Q: What surface of the target does this binder cover?

A: The target is a winged helix-turn-helix transcriptional regulator from Hyphomonadaceae, possibly just one domain of it. The binder, a 74-residue minibinder, covers a largely hydrophobic, mostly helical surface with polar side chains along its edge. All structures and effects on binding discussed here come from computational prediction, not from laboratory measurement.

Q: The target sequence is: MNDENAALSFAALGHSSRVAILRLLVQAGDDGLSVTEMRDHLNMPATTFGHHLKAMAEAGLVTQARQGRSLISRADYGALQGLIGFLMEDCCRGVLTSRLEPELETS

The starting binder is: KKFSKEQIMILMFLDILEAINDARDEAKSAGDDSSETISKLASSAISKLFKKYGKYLSPEELALFAPLAKLLLS

The two are predicted to dock like this:
């Protein structure tokens, strides 16, 4: 994940409603959730929900696939893991990126 | 435990973001959205998150979130 994609993903998560949607999808795991199932849990107006879900899919945080007659949304774990890894590397840049190898020093 | 380690790491990240977003909204409503004010408002929620997720994450994994939370609050 490059800096520009990470910035776009992070900006998209500046909305508490979007964080709530993603949490629900991460908890649902590989099964994902339909639009109806997500809205039932979130108590969010349909127009607001649709706007956020579309924005999150465009930002690459959510994937959608048709399963039978339902459109199933899932958290994009790769994108989320990439974002977290990018942020953790940035916060520890002088220590982690070029000098330390994980778990080389064990007792 | 029904969640994978990957899900748990992502859930902690999202919970920290939510705590910070809530604190930012509260600070903005109070007319003072400085990072100091946001940190103060978020600190109790973030501390509770470290206790909550400390049951599921190794000390090494959990330790990565402290500087991440600090970065996100800056």
């Amino acid at each position: 994940m490059n800096d520009e994609n990470a910035a776009l993903s992070f900006a998209a998560l500046g909305h508490s409603s979007r964080v709530a949607i993603l949490r629900l999808l991460v908890q649902a795991g590989d099964d994902g959730l339909s639009v109806t199932e997500m809205r039932d849990h979130l108590n969010m107006p349909a127009t607001t929900f649709g706007h956020h879900l579309k924005a999150m899919a465009e930002a690459g945080l959510v994937t959608q696939a048709r399963q039978g007659r339902s459109l199933i949304s899932r958290a994009d774990y790769g994108a989320l893991q990439g974002l977290i890894g990018f942020l953790m590397e940035d916060c520890c840049r002088g220590v982690l990126t070029s000098r330390l190898e994980p778990e080389l020093e064990t007792s | 435990k029904k969640f994978s380690k990957e899900q748990i790491m992502i859930l902690m990240f999202l919970d920290i973001l939510e705590a910070i977003n809530d604190a930012r909204d509260e600070a903005k409503s109070a007319g003072d959205d400085s990072s100091e004010t946001i940190s103060k408002l978020a600190s109790s929620a973030i501390s509770k998150l470290f206790k909550k997720y400390g049951k599921y994450l190794s000390p090494e994994e959990l330790a990565l979130f402290a500087p991440l939370a600090k970065l996100l609050l800056s």

How do they meet?

A: The binder's first helix lies across target residues Leu13 to Gln27 and also reaches Tyr77 to Leu87. Its third helix meets the target's Phe10, Leu87, Met88 and Cys91. Each candidate is compared with the parent sequence, meaning the best design so far.

Q: Is complex formation favoured or disfavoured by threonine in place of the binder's Glu6 and glutamine in place of Leu14?

A: Strongly disfavoured, in the prediction, with no reliable binding mode left. Glu6 rests against the target's Gln81, and Leu14 against its Val19, Leu22 and Arg23. A polar amide probably suits that greasy spot poorly, though the two swaps cannot be separated.

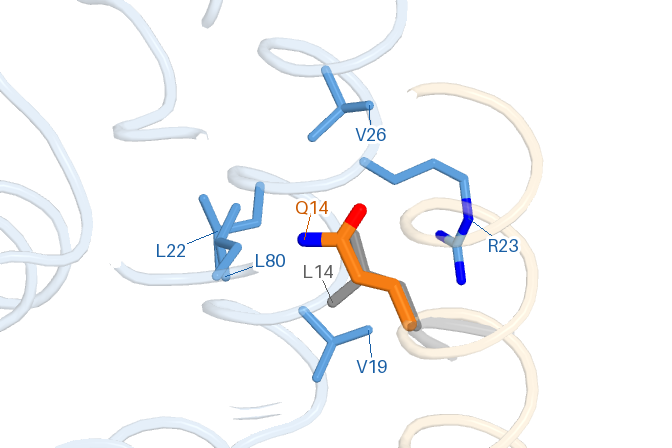
Glutamine in place of Leu14, overlaid on the parent's pose near target Val19, Leu22 and Arg23, with the old side chain gray, the new one orange and target residues blue. Throughout, dashed lines are the polar contacts of just the one model drawn; only those that persist from model to model count as bonds in the text.

Q: Would tyrosine in place of Gln7, arginine in place of Ile10 and phenylalanine in place of Leu71 mature affinity?

A: No, predicted affinity erodes sharply, and the binder cannot be placed with confidence. In the parent, Gln7 hydrogen-bonds to the target's Tyr77 and Val26 backbone, Ile10 nestles among its Val26, Tyr77, Leu80 and Ile84, and Leu71 touches its Cys91. Burying a charge at position 10 is a plausible cause, as is losing glutamine's hydrogen bonds.

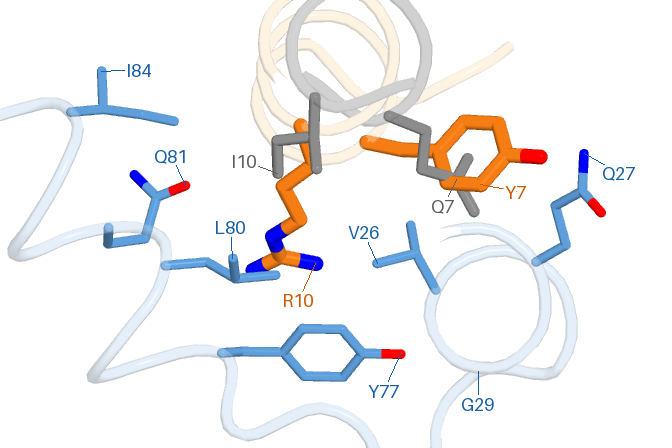
Arginine in place of Ile10 and tyrosine in place of Gln7, near target Val26, Tyr77, Leu80 and Ile84.

Q: Imagine methionine in place of Phe3, glutamine in place of Glu6 and phenylalanine in place of Leu14. How does affinity compare?

A: It is predicted to be much lower, with no dependable pose. The parent's Phe3, in a loop, leans on the target's Gln27, and Glu6 on its Gln81. Position 14 stays hydrophobic, so if that swap is responsible, the ring may be too bulky beside the target's Leu22.

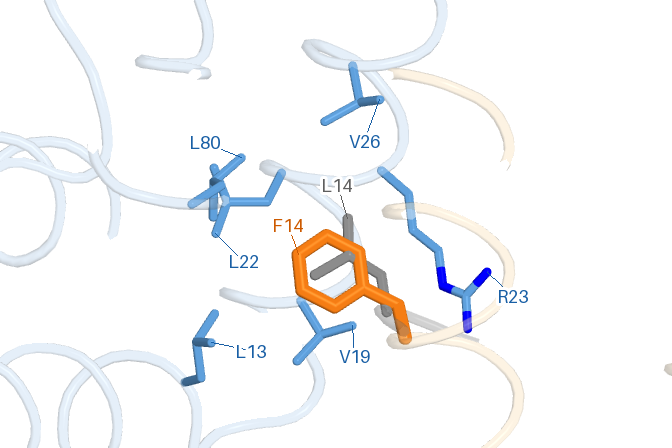
Phenylalanine in place of Leu14, near target Val19, Leu22 and Arg23.

Q: Do threonine in place of Ile10 and serine in place of Asn21 help or hurt?

A: They hurt badly in the prediction, leaving the complex uncertain. Threonine branches like isoleucine but brings a hydroxyl and less carbon to the hydrophobic patch around the target's Leu80. Serine may be too short to keep Asn21's hydrogen bond to the target's Leu13 backbone. Either could contribute.

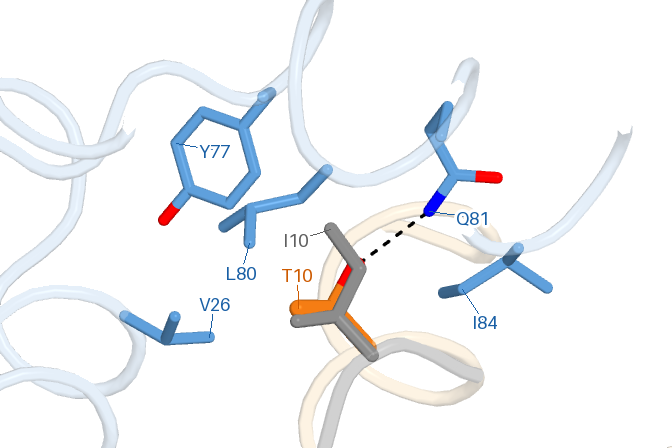
Threonine in place of Ile10, near target Val26, Tyr77, Leu80 and Ile84.

Q: Would arginine in place of Glu6, proline in place of Phe13 and valine in place of Leu14 make binding worse or better?

A: Far worse, as modelled, and no convincing arrangement emerges. The parent's Phe13 covers the target's Leu83, Ile84 and Leu87. Proline removes that ring and tends to disrupt helices, while valine shortens the reach of position 14. Both plausibly undermine the first helix's fit.

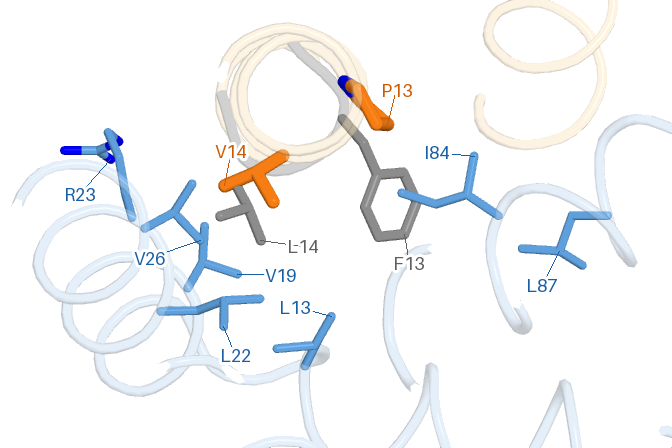
Valine in place of Leu14 and proline in place of Phe13, near target Val19, Leu22, Ile84 and Leu87.

Q: Do lysine in place of Leu14 and phenylalanine in place of Leu71 weaken or strengthen the grip?

A: They greatly weaken the predicted grip, and the pose is unreliable. Lysine would put a positive charge beside the target's Arg23 and hydrophobic Leu22, while phenylalanine adds bulk near its Cys91. Both positions have changed only in combination, so the blame remains unassigned.

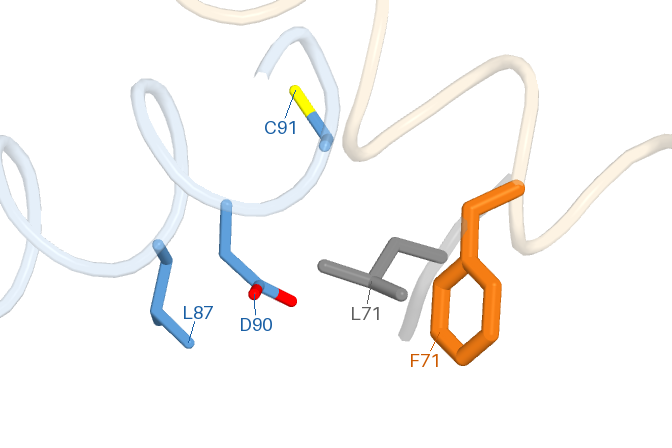
Phenylalanine in place of Leu71, overlaid on the parent's pose near target Leu87, Asp90 and Cys91.

Q: Is complex formation favoured by arginine in place of Glu6, tryptophan in place of Leu17 and valine in place of Leu72?

A: Predicted formation is essentially unaffected, so the parent stays. Arg6 adds a salt bridge to the target's Asp30. Where Leu17 touches only the target's Leu13, Trp17 also reaches Phe10 and Leu96 and hydrogen-bonds to the Leu13 backbone. However, Val72 lets go of the target's Phe10, the binder shifts, and Asn21 loses its hydrogen bond. Gains and losses may cancel.

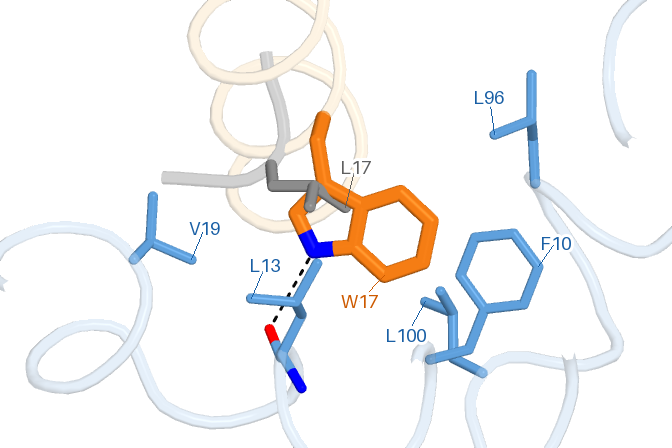
Tryptophan in place of Leu17, near target Phe10, Leu13 and Leu96.

Q: Would tryptophan in place of Leu11 count as affinity maturation?

A: No, computed affinity falls steeply, and no trustworthy pose remains. Leu11 fits against the target's Arg23, Val26 and Gln27. This swap stands alone, so the loss belongs to it, probably because the large indole cannot fit there.

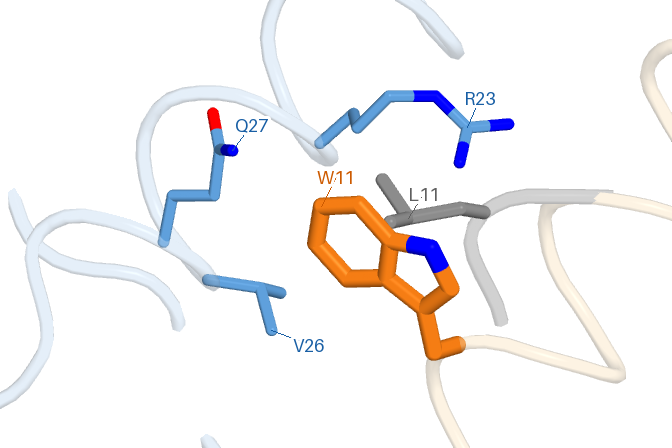
Tryptophan in place of Leu11, near target Arg23, Val26 and Gln27.

Q: Suppose the only differences are isoleucine in place of Leu68 and isoleucine in place of Leu71. How does affinity compare?

A: Predicted affinity is higher, and this candidate becomes the parent sequence. In the third helix, Ile68 keeps leucine's contacts with the target's Leu87 and Met88, while position 71 moves from the target's Cys91 to Leu87. The binder's Leu72 also reaches Leu87, though Pro67 leaves the target's Cys92. The altered branching may fit this patch better, but neither swap earns the credit alone.

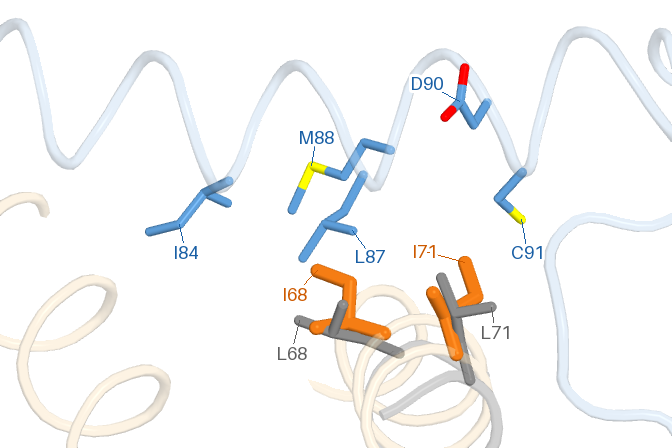
Isoleucine in place of both Leu68 and Leu71, near target Leu87, Met88 and Cys91.

Q: Do leucine in place of Met9, phenylalanine in place of Leu11 and lysine in place of Asn21 help or hurt?

A: They are predicted to hurt. Position 9 only grazes the target's Ile84 either way. Phe11 keeps the target's Val26 and Gln27 but loses Arg23, and Lys21 trades the backbone hydrogen bond for contact with the target's Ser16. The binder shifts as well. Together with the tryptophan result, this suggests that rings suit position 11 poorly.

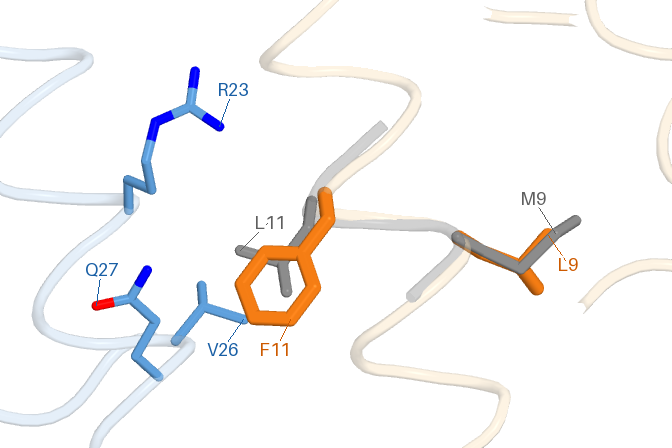
Phenylalanine in place of Leu11 and leucine in place of Met9, with target Arg23, Val26 and Gln27.

Q: Would tryptophan in place of Phe13 and serine in place of Ile68 make binding worse or better?

A: Much worse, by prediction. In this parent, Phe13 touches the target's Phe10, Leu83 and Ile84, whereas Trp13 meets Ile84 and Leu87. Ser68 gives up the target's Leu87 and Met88 and merely brushes Cys91. Stripping hydrophobic cover from that patch is a likely cost, though the larger ring may contribute.

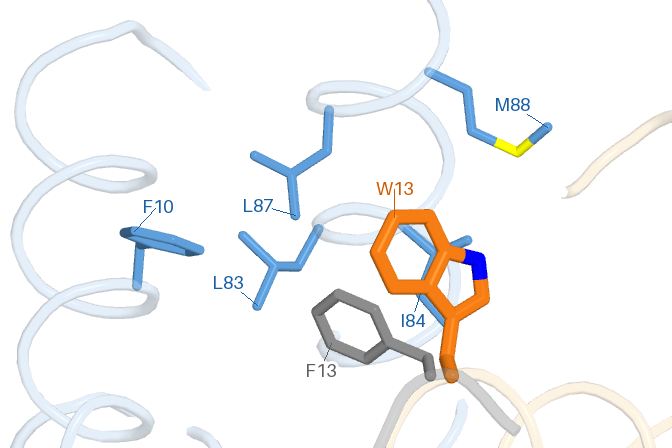
Tryptophan in place of Phe13, near target Phe10, Leu83, Ile84 and Leu87.

Q: What happens to the grip with tryptophan in place of Asp15, methionine in place of Leu17 and proline in place of Leu64?

A: The modelled grip weakens. Trp15 lies against the target's Arg23 but cannot form aspartate's salt bridge. Met17 adds contact with the target's Val19, and Pro64 still touches its Met88. The lost charge pair or a proline in the third helix could outweigh the added contact.

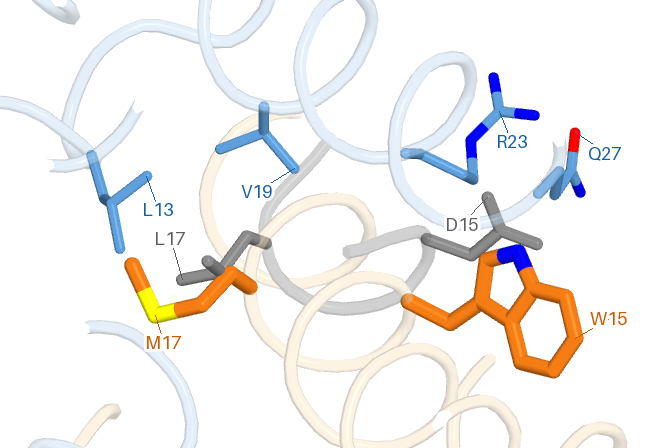
Methionine in place of Leu17 and tryptophan in place of Asp15, near target Leu13, Val19 and Arg23.

Q: Is complex formation favoured or disfavoured by lysine in place of Asp25?

A: Neither, in the prediction. Both side chains only skim the target's Ser16, so charge seems to matter little at this edge of the interface.

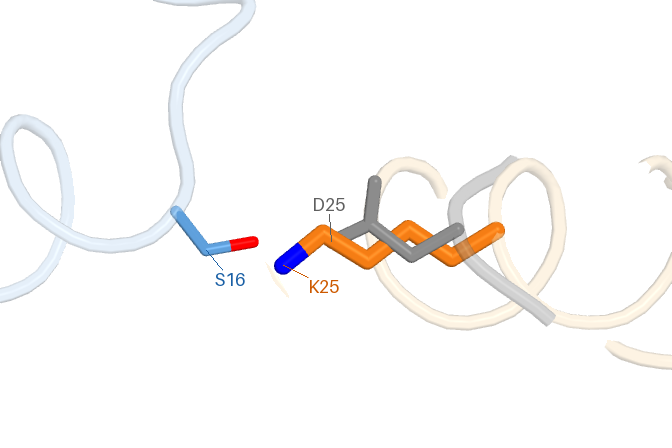
Lysine in place of Asp25, near target Ser16.

Q: Would leucine in place of Asn21 mature affinity?

A: Yes, predicted affinity improves, and this becomes the parent sequence. Leucine gives up the hydrogen bond to the target's Leu13 backbone but stays against its Gly14. The binder's Leu17 gains the target's Val19, while Leu72 loses Leu87. Glycine leaves a bare surface, and covering it with a nonpolar side chain may be worth more than the hydrogen bond.

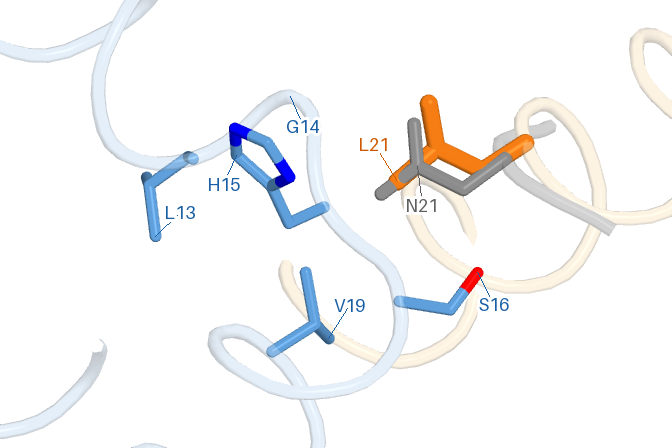
Leucine in place of Asn21, near target Leu13, Gly14 and His15.

Q: Imagine arginine in place of Ser47, isoleucine in place of Leu49 and lysine in place of Pro59. How does affinity compare?

A: Predicted affinity is comparable, and the parent is kept. These positions, in the second and third helices, make no lasting contact with the target before or after, which probably explains the indifference.

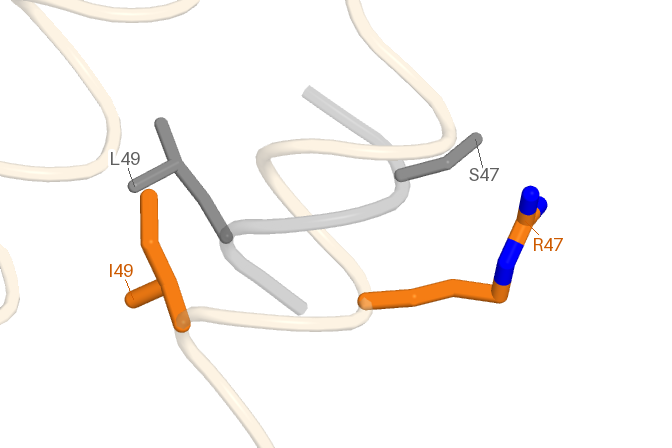
Arginine in place of Ser47 and isoleucine in place of Leu49, with no target residue close enough to draw.

Q: Does tyrosine in place of Phe3 help or hurt?

A: Neither, as computed. Both rings rest on the target's Gln27, and the added hydroxyl brings no new contact.

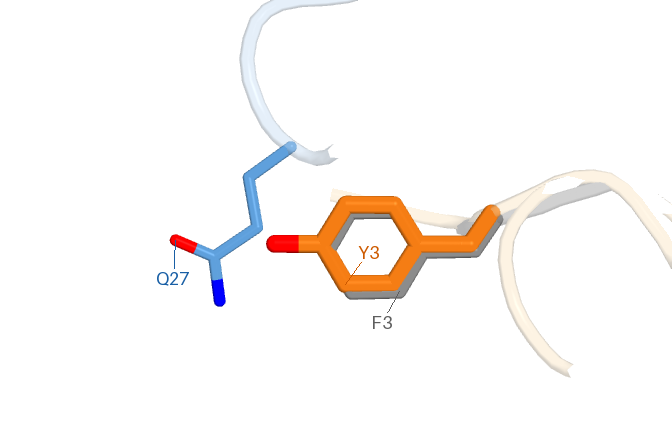
Tyrosine in place of Phe3 beside target Gln27, with the parent overlaid on the new pose.

Q: Would isoleucine in place of Leu17, lysine in place of Arg24 and serine in place of Gly54 make binding worse or better?

A: Better, in the prediction, so all three enter the parent sequence. The contacts do not explain why. Ile17 touches the target's Leu13 and Val19 more lightly than leucine does, the binder's Leu14 loses Val19, and positions 24 and 54 have no consistent contact with the target.

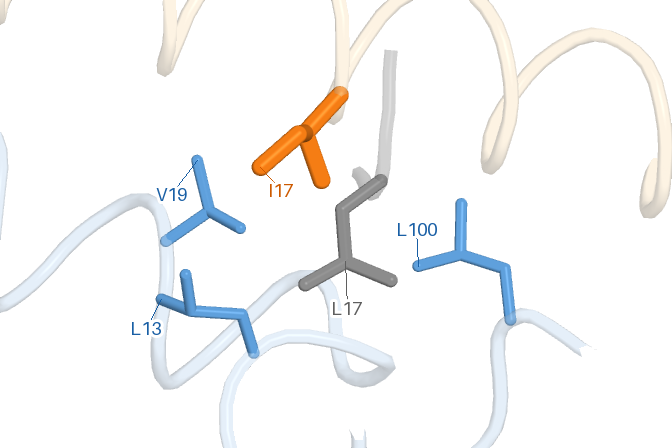
Isoleucine in place of Leu17, near target Leu13 and Val19.

Q: In this parent, does tyrosine in place of Phe3 weaken or strengthen the grip?

A: The predicted grip is essentially unchanged. Either ring again lies on the target's Gln27, and phenylalanine stays.

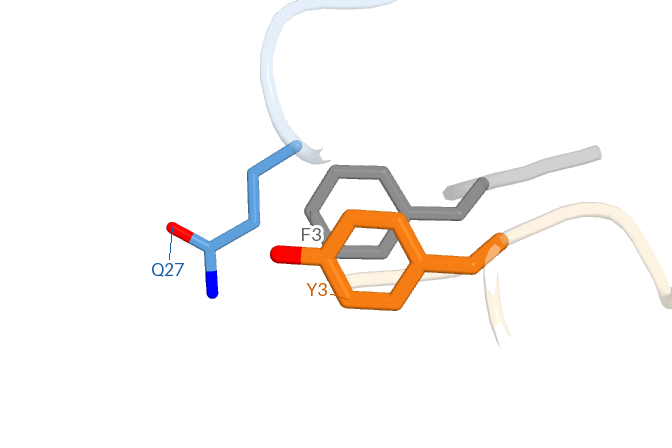
Tyrosine in place of Phe3, beside target Gln27.

Q: Which design is best overall?

A: The one carrying Ile17, Leu21, Lys24, Ser54, Ile68 and Ile71. It is predicted to bind far better than the start, with a confidently modelled interface.

Its sequence is: KKFSKEQIMILMFLDIIEAILDAKDEAKSAGDDSSETISKLASSAISKLFKKYSKYLSPEELALFAPIAKILLS

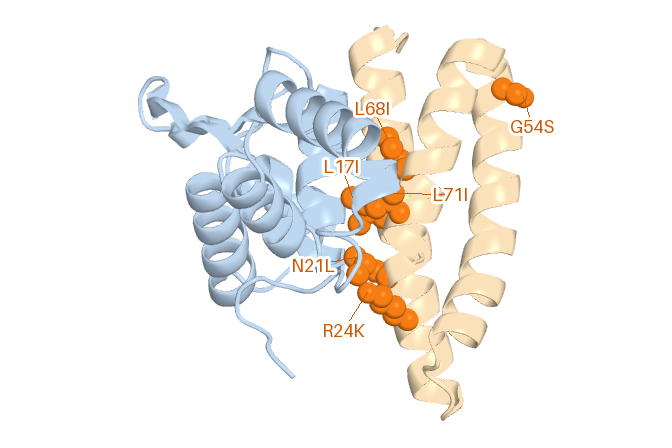
The final complex, with the target pale blue, the binder pale orange and side chains that differ from the start as orange spheres.

Q: What does this target want from a binder?

A: The predictions favour a closely fitted hydrophobic face on the first helix: Ile10 against the target's Val26, Tyr77 and Leu80, Leu11 against its Val26 and Gln27, Phe13 over its Leu83, Ile84 and Leu87, and Leu14 against its Leu22. Leucine at position 21 suits the target's Gly14. Alongside these, the best design keeps Gln7's hydrogen bonds and the salt bridges from Asp15 and Glu18 to the target's Arg23.

On the third helix, they favour aliphatic side chains, with Leu64, Ile68 and Ile71 covering the target's Leu87, Met88 and Cys91, and Leu72 meeting its Phe10. Positions 3 and 25 tolerate the swaps tried.

The clearest thing to avoid is tryptophan at position 11. Candidates with polar or charged residues at 10, 14 or 68, a differently sized residue at 13 or 14, or a new proline within a helix also fare poorly in prediction, though that evidence comes from combined swaps.